# Editing an antibody Fv against a Synechococcus glyoxalase-like protein

The target is a glyoxalase-like domain-containing protein from unclassified Synechococcus.

Target sequence: MDALDHLCLQVEDDPELQRHFYLANTPEQIVGLSLDLGILIEAEDFRALLRSGSTERWYVRGGDQTNPITHLKRVFRV

Starting Fv, with heavy chain (HC) and light chain (LC) each numbered sequentially: VH: EVQLQESGPSLVKPSQTLSLTCSVTGVKITDRIWNWIRKFPGNKFEYMGYISFNGDTSYNPSLKSRISFTRDTSKNQFYLKLNSVTTEDTATYYCAILTITIWGAGTTVTVSS VL: DVVMTQSPVSLPVSLGDQASISCRSSQSLLHSSGNSFLHWFLQKPGQSPKLLIYKVSNRYSGVPDRFSGSGSGTDFTFKISRVEAEDLGVYFCFQRTYYPLTFGGGTKLEIK

Every structure and binding effect described here is computed, and none is measured.

## HC R32K and HC F53L

With HC R32K in CDR-H1 and HC F53L in CDR-H2, computed binding goes down. In the starting design, our initial reference, the arginine rests against target G32 and the phenylalanine against target H20, A24 and Q29. The mutant has no reliable pose. Both edits look conservative, but each removes a flat group, a guanidinium or an aromatic ring, and either loss could be responsible.

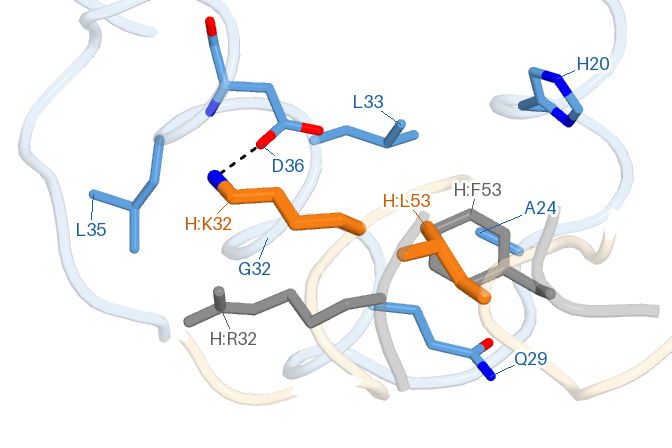
HC F53L and HC R32K near target H20, A24, Q29 and G32, with old side chains in gray, new ones in orange and target residues in blue. These views use one predicted model apiece and draw its polar contacts as dashes; only those that persist from model to model count as bonds in the text.

## LC R96K

LC R96K, in CDR-L3, is computed to be unfavorable. The arginine only grazes target L37, yet the lysine mutant cannot be placed with confidence. So slight a contact explains little, though positive charge alone seems insufficient here. The starting design remains the reference.

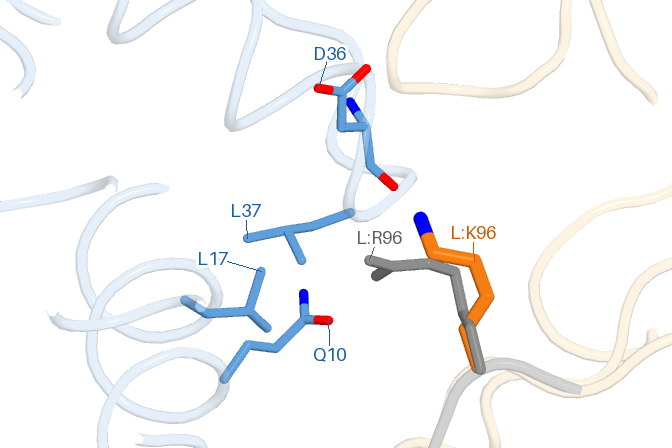
LC R96K overlaid on the earlier design's pose, with target Q10, L17, D36 and L37.

## LC S33N

The predicted effect of LC S33N, in CDR-L1, is positive. The serine has no consistent partner, whereas the asparagine hydrogen-bonds to the backbone of target D13. Other contacts appear with it: LC N35 bonds to the same backbone, LC F37 meets target P15, and LC R96 forms a salt bridge with target E16. The longer amide side chain probably reaches where the hydroxyl cannot, helping to seat the light chain. This mutant becomes the reference.

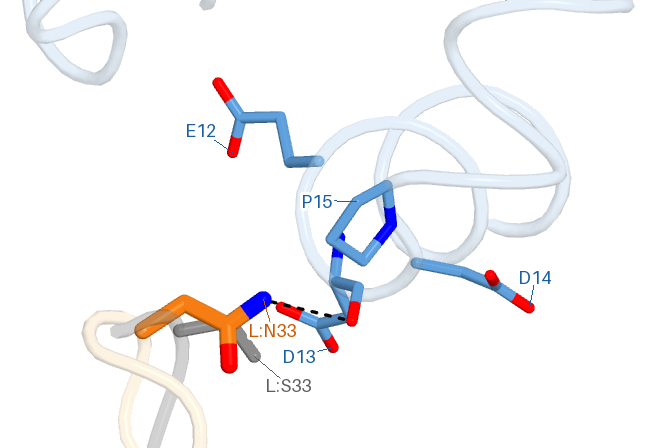
LC S33N beside target E12, D13, D14 and P15, with the earlier binder overlaid on the mutant's pose.

## HC S52F

Computed binding goes down sharply with HC S52F, in CDR-H2. The serine just brushes target L23, and a phenylalanine might seem a good partner for that leucine, but no dependable pose emerges. The likeliest reading is that there is too little room for a ring next to HC F53. The serine stays.

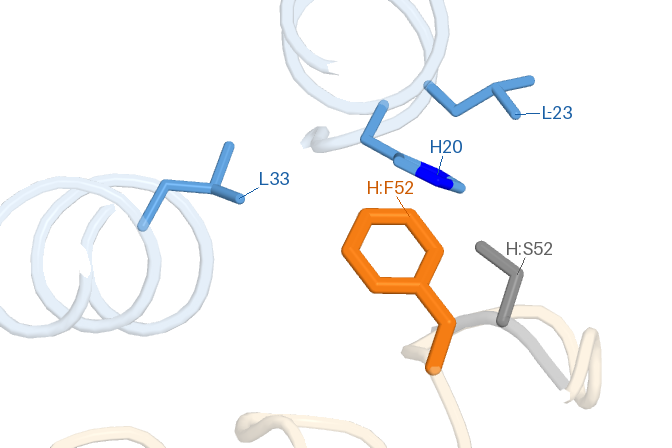
HC S52F with target H20, L23 and L33.

## HC F53Q

HC F53Q is computed to be strongly unfavorable. In the reference, the ring lies across target L23, A24, Q29 and L33, a mostly hydrophobic patch. With glutamine, the placement of the Fv becomes uncertain. A flexible polar amide is presumably a poor cover for leucines and an alanine, and because this edit comes alone, it shows that the position matters in its own right.

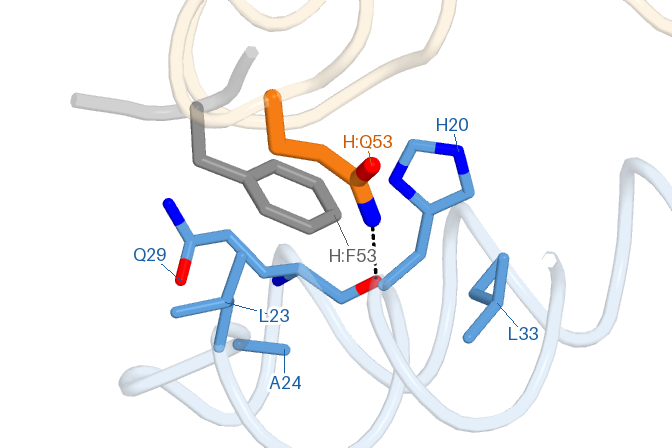
HC F53Q among target H20, L23, A24, Q29 and L33.

## HC I33Y

For HC I33Y, in CDR-H1, the predicted effect is large and negative. The isoleucine sits against target H20, while the tyrosine mutant finds no convincing pose. Tyrosine can stack on histidine, but other heavy-chain residues already surround this one, so the extra bulk probably crowds the site. The reference is unchanged.

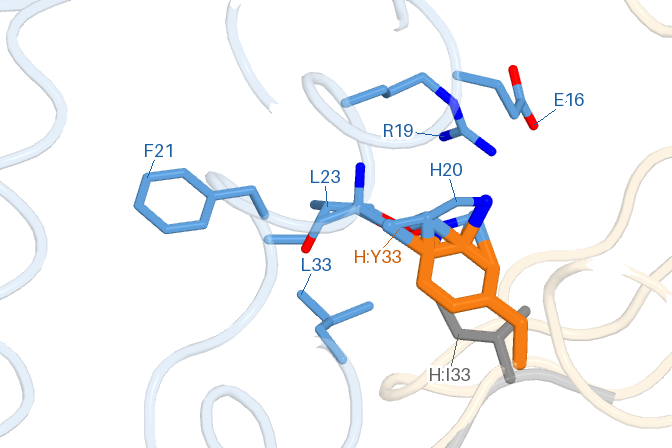
HC I33Y with target E16, R19, H20 and L23.

## HC D31N and HC T57A

Together, HC D31N and HC T57A leave computed binding about level. The asparagine touches target E28 as the aspartate does, and neither residue at HC position 57 engages the target steadily. Elsewhere, HC F53 loses contact with target L33. Removing a negative charge beside a glutamate might be expected to help, but the pair shows no net benefit, and neither edit is kept.

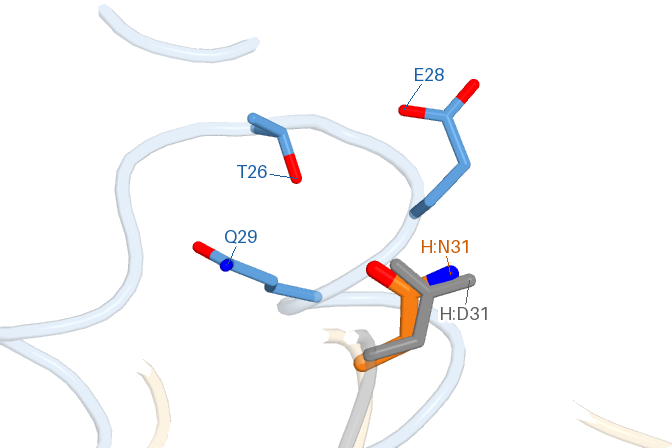
HC D31N near target T26, E28 and Q29.

## HC R32P and HC F53M

Combining HC R32P with HC F53M sends computed binding down. In the current reference, the arginine lies along target G32 and D36, hydrogen-bonding to the glycine's backbone and forming a salt bridge with the aspartate. Proline's side chain can make neither bond, and methionine lacks the ring that covers the patch around target L23. The mutant's pose is unresolved and the two effects cannot be separated. Both edits are dropped.

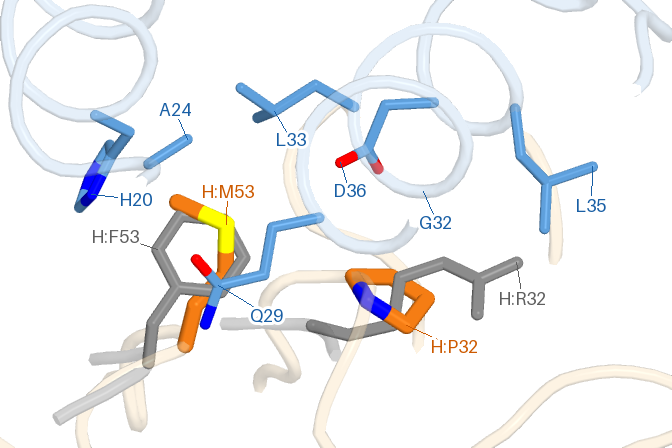
HC F53M and HC R32P with target H20, A24, Q29, G32 and D36.

## HC L98Y

Computed binding goes up substantially with HC L98Y, in CDR-H3. Leucine touches only target H20; tyrosine keeps that contact and extends to target L17 and L33. The larger ring appears to fill hydrophobic space that leucine leaves open. No hydrogen bond is seen for its hydroxyl, so better packing is the likely explanation. This mutant is the new reference.

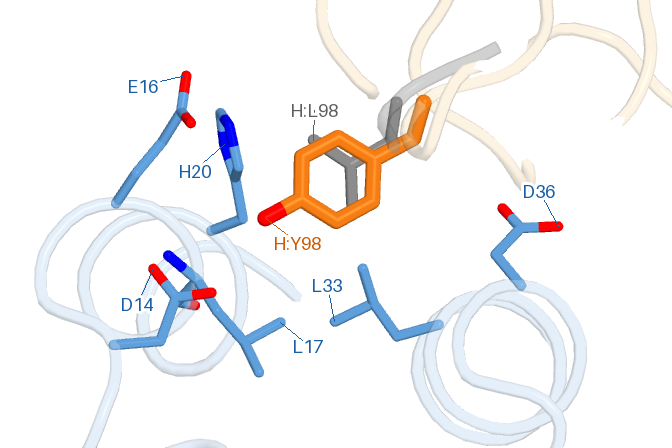
HC L98Y among target L17, H20, L33 and D36.

## LC H31L

LC H31L, in CDR-L1, has a negative predicted effect. The histidine rests on target P15, whereas the leucine leaves the proline and merely skims target D13. LC N35 gains a hydrogen bond to target D13, apparently without making up the loss. Aromatic rings often sit well against proline, which may be the histidine's advantage. The edit is discarded.

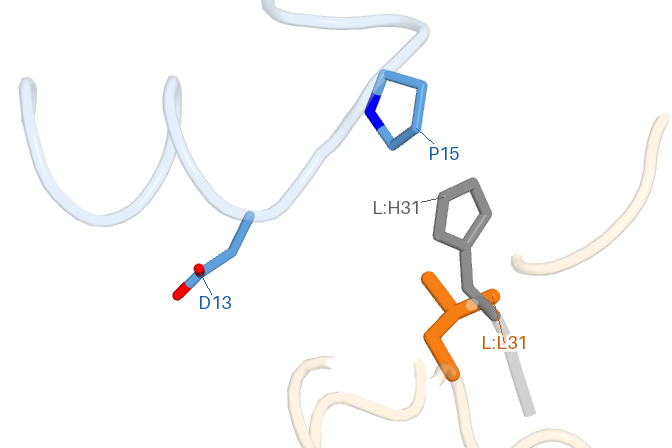
LC H31L beside target D13 and P15.

## LC L101P

LC L101P, in CDR-L3, is computed to be favorable. Neither leucine nor proline makes a lasting contact with the target, so contacts do not explain the gain. Proline may restrain the loop that carries LC R96, but that is conjecture. The edit joins the reference.

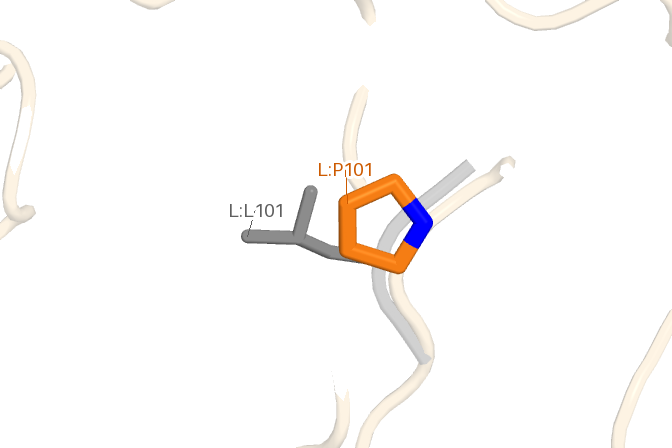
LC L101P, with no target residue close enough to be drawn.

## HC T30I and HC S52D

When HC T30I and HC S52D come together, computed binding goes up. HC position 30 keeps its backbone hydrogen bond to target Q29, and the aspartate, like the serine, only brushes target H20 and L23. Elsewhere, HC D31 picks up a contact with target E28, while LC N33 loses its packing against target D13. These shifts offer no clear cause, and neither edit can take the credit alone. Both are carried forward.

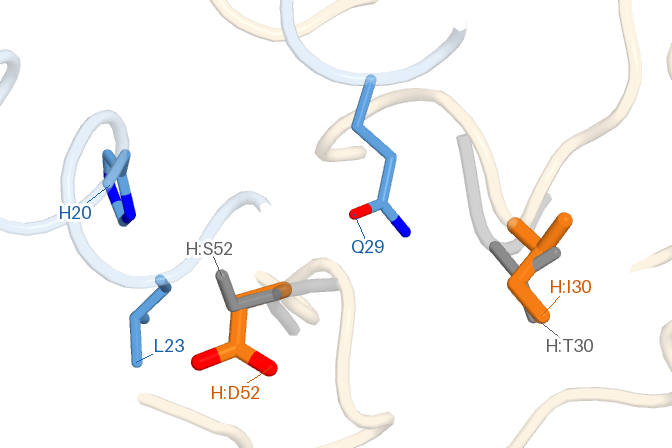
HC T30I and HC S52D with target H20, L23 and Q29.

## LC Y99W

The predicted effect of LC Y99W, in CDR-L3, is essentially neutral. Tyrosine makes no regular contact, and tryptophan just reaches target E16. The position seems peripheral enough to accept a larger ring without profiting from it, and the reference keeps its tyrosine.

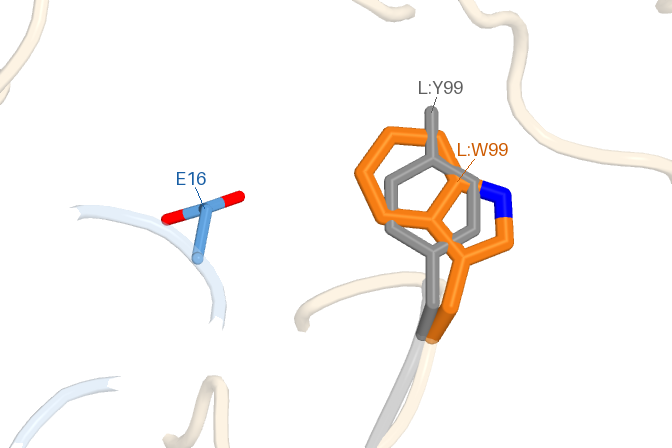
LC Y99W near target E16.

## HC D31S and HC Y98L

The mutant carrying HC D31S and HC Y98L is computed to be highly unfavorable. Serine preserves the contact with target E28, but leucine gives up target L17 and L33 and retains only target H20. Since HC Y98L undoes an edit that brought a large gain by itself, it probably accounts for most of the drop, although a cost from the serine cannot be excluded. Neither is retained.

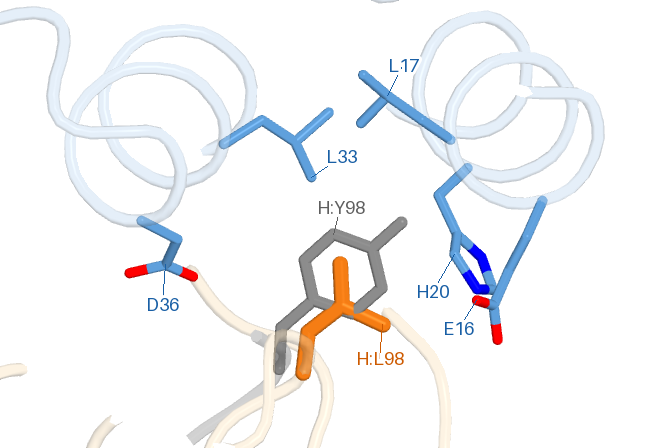
HC Y98L among target L17, H20, L33 and D36.

## HC F53V and LC K55I

With HC F53V and LC K55I, computed binding goes down steeply. The phenylalanine spans target H20, L23, A24, Q29 and L33, while the CDR-L2 lysine lightly touches target Q10. The mutant yields no trustworthy pose. Valine is probably too short to cover that patch, in keeping with the sensitivity seen for HC F53Q, but the light-chain edit may contribute too. The reference stands.

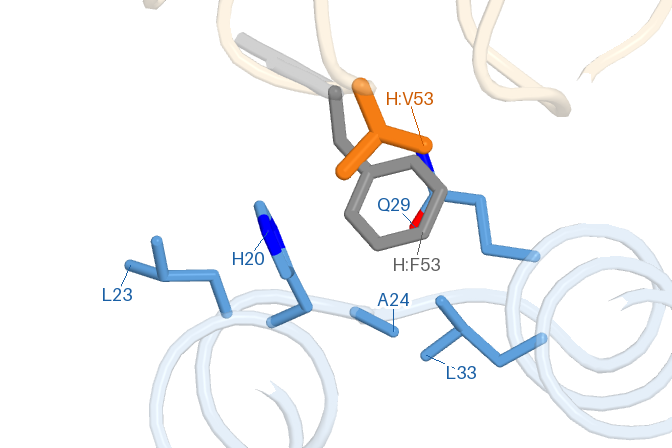
HC F53V with target H20, L23, A24, Q29 and L33.

## HC Y50F

Computed binding hardly moves with HC Y50F, in CDR-H2. Either ring leans on target H20, suggesting that the hydroxyl adds little. The edit is not adopted.

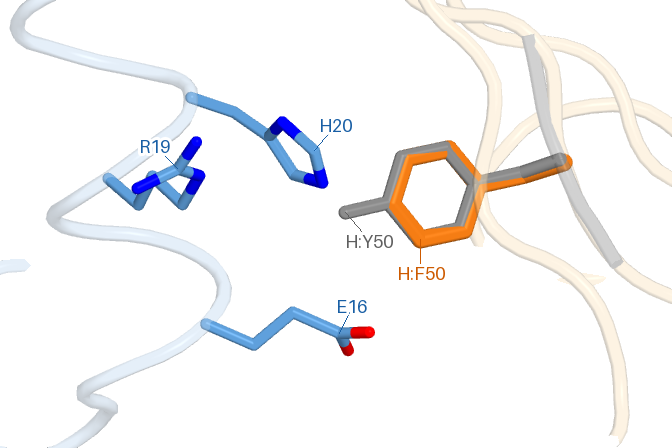
HC Y50F beside target E16, R19 and H20.

## The final design and what the target wants

The best design carries HC T30I, HC S52D, HC L98Y, LC S33N and LC L101P. Its computed binding is far better than that of the starting Fv, and its interface is predicted with confidence.

Final Fv: VH: EVQLQESGPSLVKPSQTLSLTCSVTGVKIIDRIWNWIRKFPGNKFEYMGYIDFNGDTSYNPSLKSRISFTRDTSKNQFYLKLNSVTTEDTATYYCAIYTITIWGAGTTVTVSS VL: DVVMTQSPVSLPVSLGDQASISCRSSQSLLHSNGNSFLHWFLQKPGQSPKLLIYKVSNRYSGVPDRFSGSGSGTDFTFKISRVEAEDLGVYFCFQRTYYPPTFGGGTKLEIK

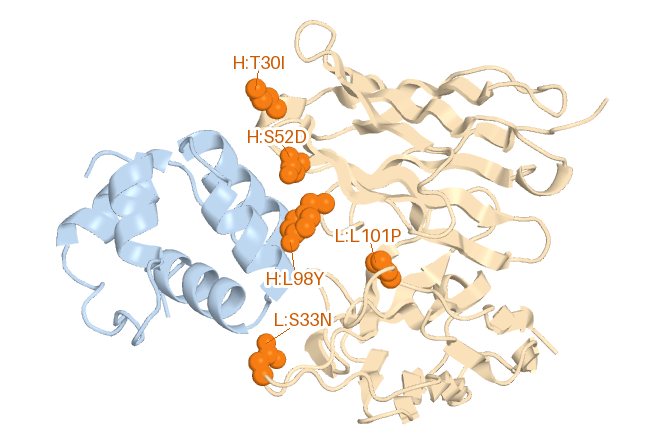
The whole final complex, with the target in pale blue, the binder in pale orange and side chains that differ from the start as orange spheres.

The predictions favor an aromatic, largely hydrophobic core around target H20 and its neighboring leucines. HC F53 covers target H20, L23, A24, Q29 and L33, and HC Y98 reaches target L17, H20 and L33. Two more residues meet the histidine: HC I33, where isoleucine is much preferred to tyrosine, and HC Y50, where phenylalanine serves about equally well.

Around that core, the predictions favor polar partners for the target's acidic stretches. LC N33 and LC N35 hydrogen-bond to the backbone of target D13, and LC R96 forms salt bridges with target D14 and E16. Nearby, the rings of LC H31 and LC F37 rest on target P15 and D14, respectively. Target D36 receives a salt bridge from HC R32, packing from HC I97 and a hydrogen bond to its backbone from HC T99, though no mutant isolates these contributions. LC P101 and the pair HC I30 and HC D52 are also favored, for reasons the contacts leave open.

The predictions argue against giving up the rings at HC positions 53 and 98 or LC position 31, against adding bulky aromatics at HC positions 33 and 52, and against treating lysine as a substitute for LC R96.